Target sequence, a signal transducing protein from Flavobacteriaceae: METNRKKVFSGTSQVQAMGFKNALESADIEFYELDKSDSSYVGLFDEIQIYVESKNEVSALAVLKSLKY

Starting sequence of the 80-residue minibinder: DELKTLIPSAIRQAEDAANTGNENFLSVADNGFDSVKKEVKKVLKKKSPSKKEIKRLKRLTRYLLRRYNIFFKIWIKKQQ

Computed backbone of the complex, before any changes:
Amino acid sequence: METNRKKVFSGTSQVQAMGFKNALESADIEFYELDKSDSSYVGLFDEIQIYVESKNEVSALAVLKSLKY
Amino acid sequence: DELKTLIPSAIRQAEDAANTGNENFLSVADNGFDSVKKEVKKVLKKKSPSKKEIKRLKRLTRYLLRRYNIFFKIWIKKQQ
Repeated sequence: METNRKKVFSGTSQVQAMGFKNALESADIEFYELDKSDSSYVGLFDEIQIYVESKNEVSALAVLKSLKY
Repeated sequence: DELKTLIPSAIRQAEDAANTGNENFLSVADNGFDSVKKEVKKVLKKKSPSKKEIKRLKRLTRYLLRRYNIFFKIWIKKQQ
């Protein structure tokens, strides 16, 4: 049995990612954030990537669409 | 130090939007964080930023985002 994760968020806005993660939590959708670290800088400008299990891709994307930025 | 002004102002604006259920809360927070990011970029362009300054920038930006997370949870309850 193979677990496939799908990227459902890619961007540089910490606020947009925060809102999305909170909405996923409220919908009981498990998510995984790609951990990037830059010891020379604050990491503030790195691309933020959020993944979910394949079975949750459609529902996660629906959650993302429900957020008005 | 522009962050001494920007961060309290960003917090105040997002807090007010959250507490009043303002439909523009997410954009208010996003714009406030963007203003802070622009100032951080200016500081990082200075030659030889110290380890202490880099740690301060990391702490301040994490603090701001943590405050926004609290305000988001207040705001979302008002949307129900």

The site combined a helical face of the target (Q14, V15, M18, G19, N22) with loops bearing Y41, V42, L44, F45 and Y69. The binder lay against it with helices 2 and 3. All structures and binding outcomes described here were computed, not measured. Substitutions always refer to the binder, and each variant was compared with the reference, the best design up to that point.

## Variant 1: L26R/F72Y

Binder L26, in helix 2, packed on target Y69, while binder F72, in helix 3, covered target M18, G19 and N22. Replacing both greatly worsened predicted binding. No reliable pose emerged. Adding charge or a hydroxyl to these largely nonpolar contacts may have been costly, but the effects could not be separated.

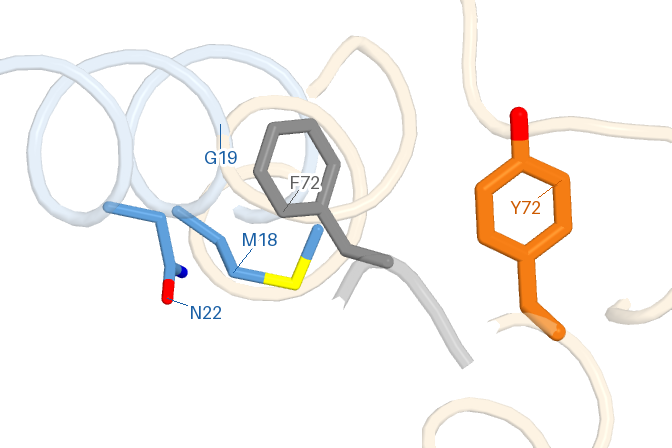
F72Y laid onto the reference pose near target M18, G19 and N22, with the old side chain gray, the new one orange and target residues blue. Only one of the repeated predictions is pictured each time, with dashes for its possible hydrogen bonds; the text counts only contacts that most of the models share.

## Variant 2: L65V/N69Y

In helix 3, binder L65 touched target Q14 and M18, and binder N69 touched target M18 and hydrogen-bonded to N22. With both substitutions, predicted affinity fell. The tyrosine reached target K21 and made hydrogen bonds to E25 and the N22 backbone, but the shorter valine lost target M18. The added polar contacts apparently did not offset losses here and along helix 2.

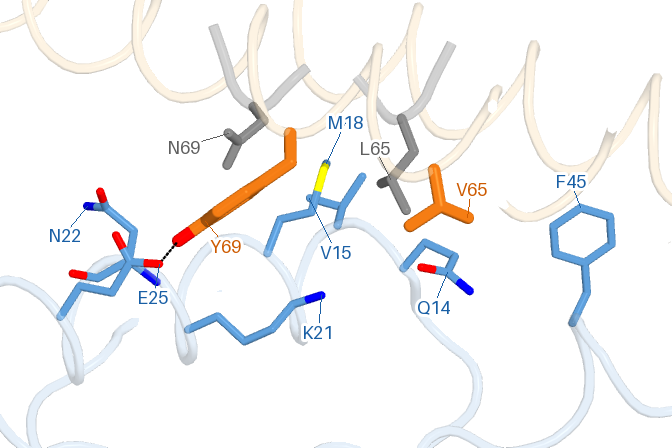
L65V/N69Y with target Q14, M18, K21, N22 and E25.

## Variant 3: K73E

Binder K73, in helix 3, only grazed target N22. Per the model, reversing its charge moved binding neither up nor down. The glutamate found no lasting partner, consistent with a peripheral position in this design.

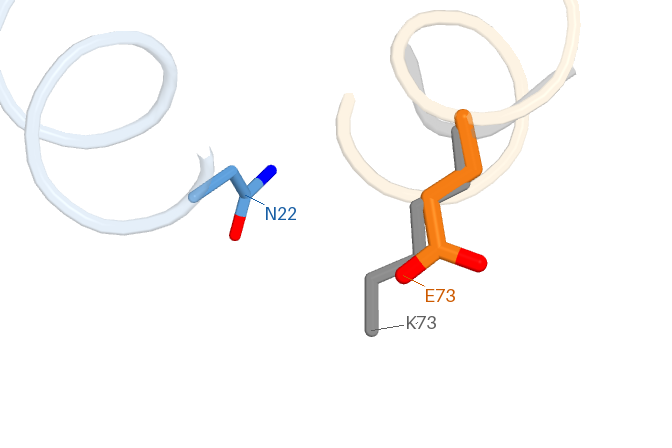
K73E beside target N22.

## Variant 4: L44K

Binder L44, in helix 2, rested on target Y41. In silico, the lysine variant's affinity declined. The lysine packed on target V42 and formed a salt bridge with D46, while binder F33 lost target L44 and binder K37 lost its bond to the target T12 backbone. An exposed ion pair probably repaid too little for this rearrangement.

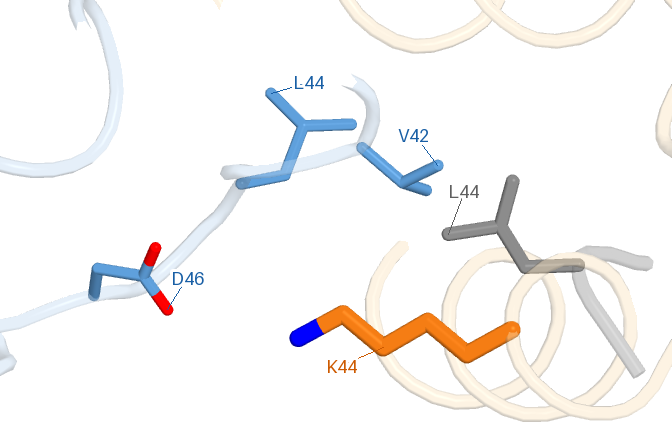
L44K near target V42, L44 and D46, with the old binder laid onto the new pose.

## Variant 5: L26F/S48G

Binder L26 leaned on target Y69, whereas binder S48, in a loop, had no persistent contact. When both were replaced, predicted binding held steady. The phenylalanine kept target Y69 and added G19, and the glycine remained out of contact. The larger ring seemed to be accommodated without net benefit.

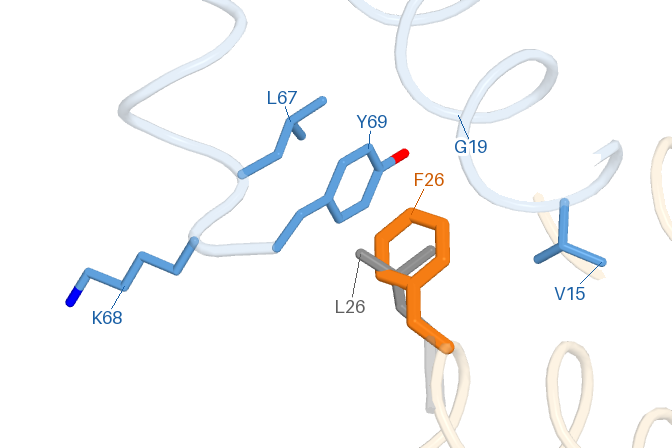
L26F among target V15, G19, L67, K68 and Y69.

## Variant 6: K37E

Binder K37, in helix 2, hydrogen-bonded to target Q14 and the T12 backbone, and packed on target Q14, L44 and F45. The model estimated that K37E diminished binding. Only the target F45 contact survived at this position. Glutamate, shorter and unable to donate hydrogen bonds, probably replaced neither the lysine's nonpolar stem nor its tip.

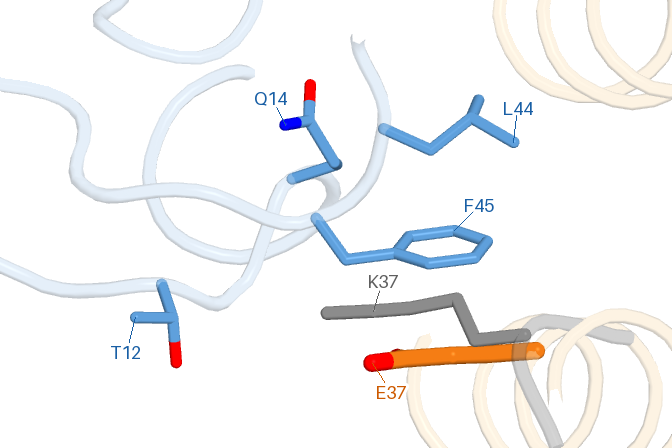
K37E with target T12, Q14, L44 and F45.

## Variant 7: K37F/K41R

Here the change at binder K37 was paired with one at binder K41, which lay on target F45 a helical turn away. Together they left predicted binding about the same. The phenylalanine gave up the hydrogen bonds but packed on target L44 and F45, and the arginine retained F45. Covering this hydrophobic loop may have compensated for the lost bonds.

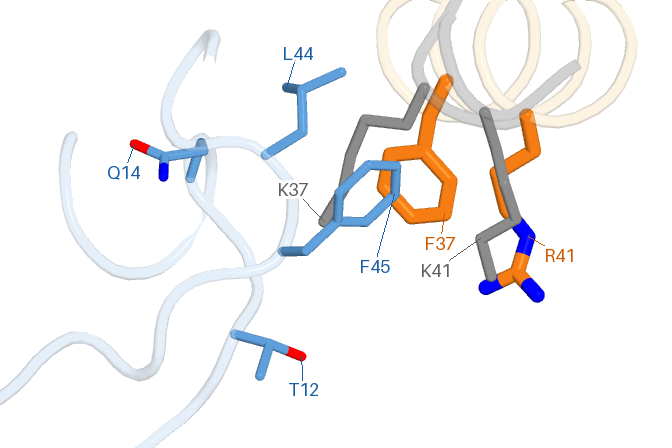
K37F/K41R with target T12, Q14, L44 and F45.

## Variant 8: D30V/K58R

Binder D30, in helix 2, hydrogen-bonded to target S13 and Q16 and touched V15. Binder K58, in helix 3, bonded to the backbone of target Y41 and packed on V42. With both replaced, predicted affinity rose, and this variant became the reference. The valine packed on target V15 and Y69, while the arginine kept the backbone bond. Valine plausibly suited these nonpolar neighbours better than a carboxylate, which is costly to strip of water, although neither substitution was tested alone.

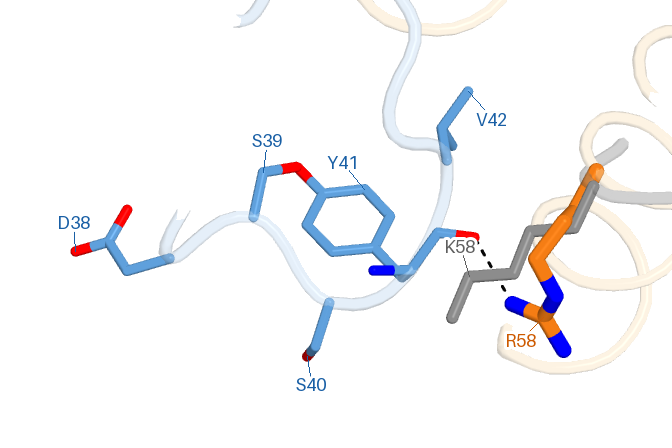
K58R beside the target segment from D38 to V42.

## Variant 9: L26F

In the new reference, binder L26 contacted target L67, K68 and Y69. Per the model, phenylalanine here moved binding downward. The ring kept target Y69 but exchanged L67 and K68 for V15 and G19, and binder V30 lost target Y69. Since L26F had been tolerated alongside S48G in the starting design, its cost probably depended on context, perhaps on disturbing the new valine.

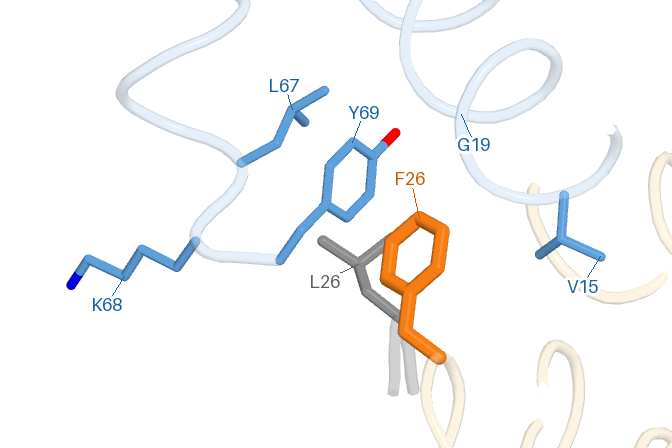
L26F with target V15, G19, L67, K68 and Y69.

## Variant 10: F72N

Binder F72 now lay over target V15, M18 and G19. In silico, the asparagine variant's affinity improved, and F72N was carried into the reference. The asparagine packed on target M18 and N22 and hydrogen-bonded to N22. Binder S27 gained target Y69 and binder L65 gained target V15, though binder K73 lost its polar bonds to target N22 and E25. A compact amide probably complemented the target's asparagine and let the helices settle better.

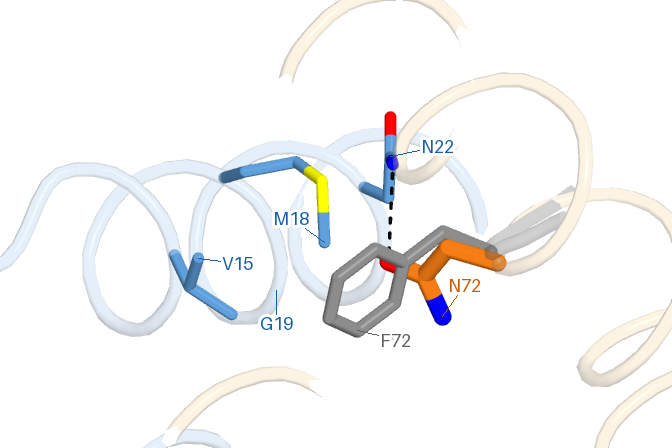
F72N with target V15, M18, G19 and N22.

## Variant 11: K41I/Q80E

Binder K41 packed on target F45, and the binder's terminal Q80 hydrogen-bonded to target S26. When both were replaced, predicted binding declined sharply. The complex could not be placed with confidence. Isoleucine's shorter reach or the added negative charge near the target's E25 might have been responsible.

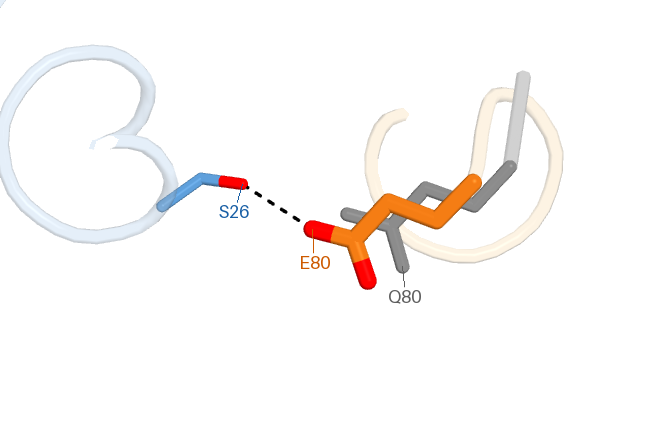
Q80E beside target S26.

## Variant 12: R67E

Binder R67, in helix 3, had no stable contact with the target. The model estimated that R67E greatly diminished binding. No dependable pose remained, and the contacts did not explain why. An effect on the binder's fold or overall charge was possible.

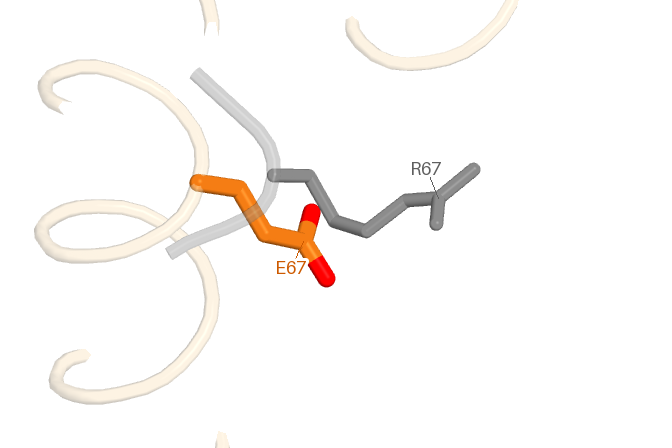
R67E laid onto the reference pose, with no target residue close enough to draw.

## Variant 13: N24W

Binder N24, in the loop before helix 2, merely brushed target K68. Tryptophan here made predicted binding much worse. The pose became uncertain, which so slight a contact could hardly explain. The bulky indole may have crowded the target or altered the loop.

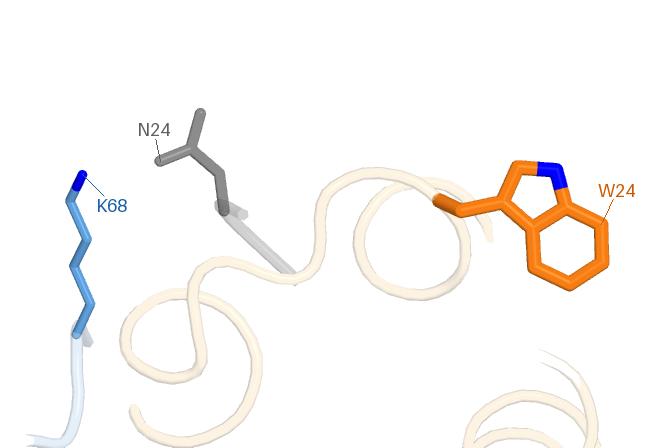
N24W laid onto the reference pose near target K68.

## Variant 14: S27A/K37Y

In helix 2, binder S27 touched target Y69, while binder K37 bonded to the target T12 backbone and lay across target L44 and F45. With both substitutions, predicted affinity fell steeply. The model found no convincing arrangement. Phenylalanine had been tolerated at 37 in an earlier setting, so aromatic character alone was an unlikely cause, and the alanine could not be excluded.

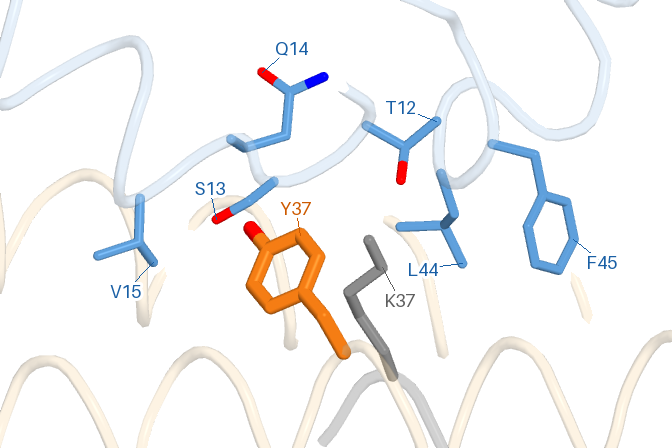
K37Y with target T12 to V15, L44 and F45.

## Variant 15: L57S/L65N

In helix 3, binder L57 packed on target V42, and binder L65 on target Q14, V15 and M18. Per the model, exchanging both leucines moved binding far downward. No pose could be trusted. Small polar side chains probably left hydrophobic surface uncovered, and may also have weakened the helix.

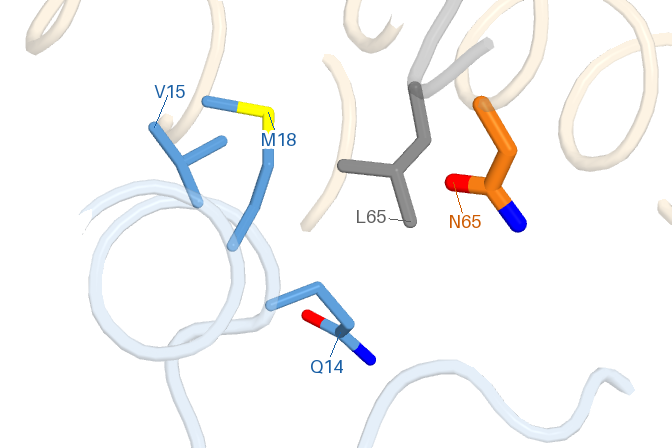
L65N laid onto the reference pose near target Q14, V15 and M18.

## Variant 16: L57M/Y68M

Binder L57, on target V42, was now changed together with binder Y68, which covered target V15 and M18 from helix 3. In silico, affinity declined greatly. Binder M57 made no steady contact, whereas binder M68 kept the tyrosine's partners and added target Q14. Binder S27 and V30 both lost target Y69, suggesting that the flexible methionines allowed a shift that loosened helix 2.

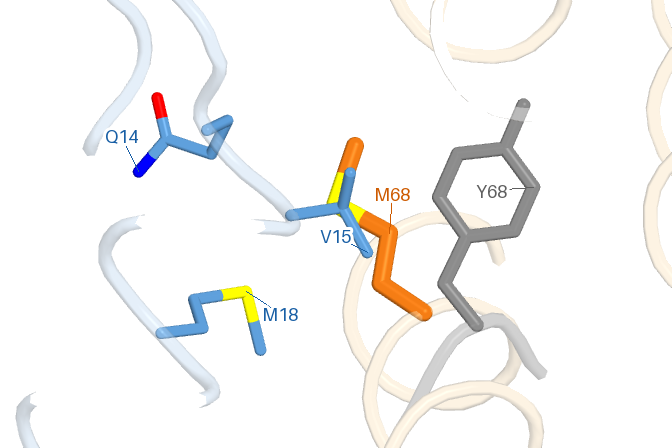
Y68M near target Q14, V15 and M18, with the old binder laid onto the new pose.

## Variant 17: K37W/N72R

Binder K37 spanned the target's T12 backbone, L44 and F45, and binder N72 engaged target M18 and N22. When both were enlarged, predicted binding dropped sharply. The model settled on no reliable complex. Either larger side chain could have crowded its site or broken a hydrogen bond.

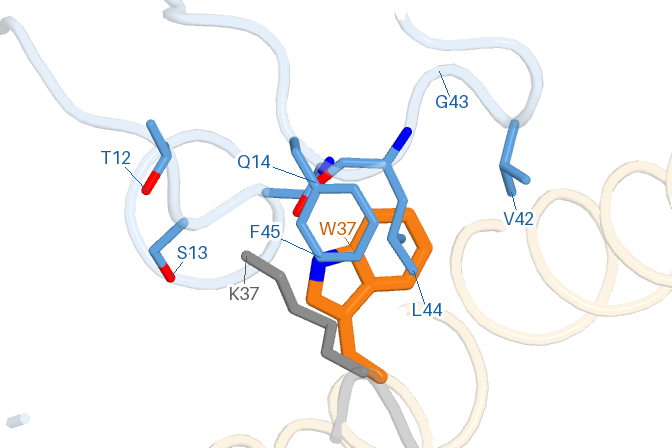
K37W laid onto the reference pose near target T12, Q14, L44 and F45.

## Variant 18: K73N

Binder K73 by now packed on target N22. The model estimated that K73N severely diminished binding. The pose was again uncertain. Lysine's long stem may have become useful in this reference, since K73E had been tolerated when the position scarcely met the target, but one contact explained so large a loss poorly.

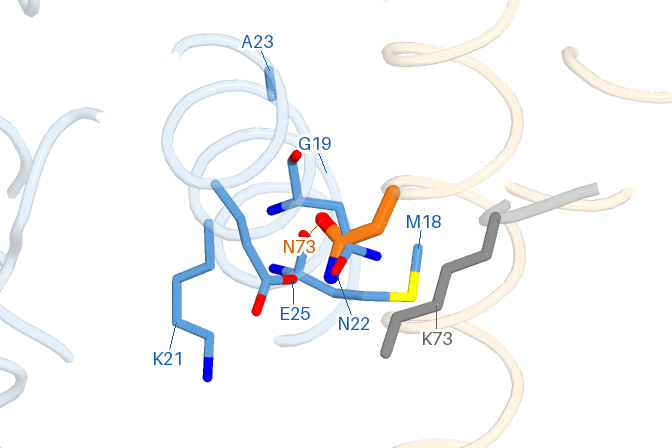
K73N laid onto the reference pose near target M18, N22 and E25.

## What the predictions favored

The best design was variant 10, carrying D30V/K58R/F72N. Its predicted binding was far better than that of the start, and its interface was modelled with confidence.

Final sequence: DELKTLIPSAIRQAEDAANTGNENFLSVAVNGFDSVKKEVKKVLKKKSPSKKEIKRLRRLTRYLLRRYNIFNKIWIKKQQ

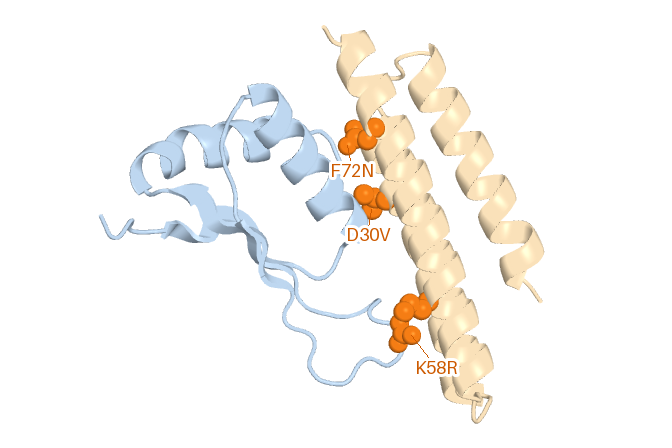
The final complex, with the target pale blue, the binder pale orange and side chains that differ from the start as orange spheres.

The predictions favored nonpolar cover over the target's hydrophobic patches. Binder F33, L65 and Y68 surrounded target V15, with the latter two also on M18, while binder L26 and V30 met target Y69. Binder V40, L44, I54, L57 and T61 lined the target loop bearing Y41, V42 and L44. Several of these roles rested on modelled contacts alone.

Polar groups were favored where they had a partner: amides at binder 69 and 72 for target N22, and a long donor at 58 for the target Y41 backbone. Lysines at binder 37 and 41 supplied nonpolar stems for target F45, and lysine at 37 also reached the target T12 backbone.

The predictions argued against glutamate at binder 37, lysine at 44 and, in the improved designs, phenylalanine at 26, tryptophan at 24, glutamate at 67 and asparagine at 73. Paired substitutions also cautioned against shortening L65 or replacing L57, without isolating either. Tolerance seen in one reference was no guarantee of tolerance in the next.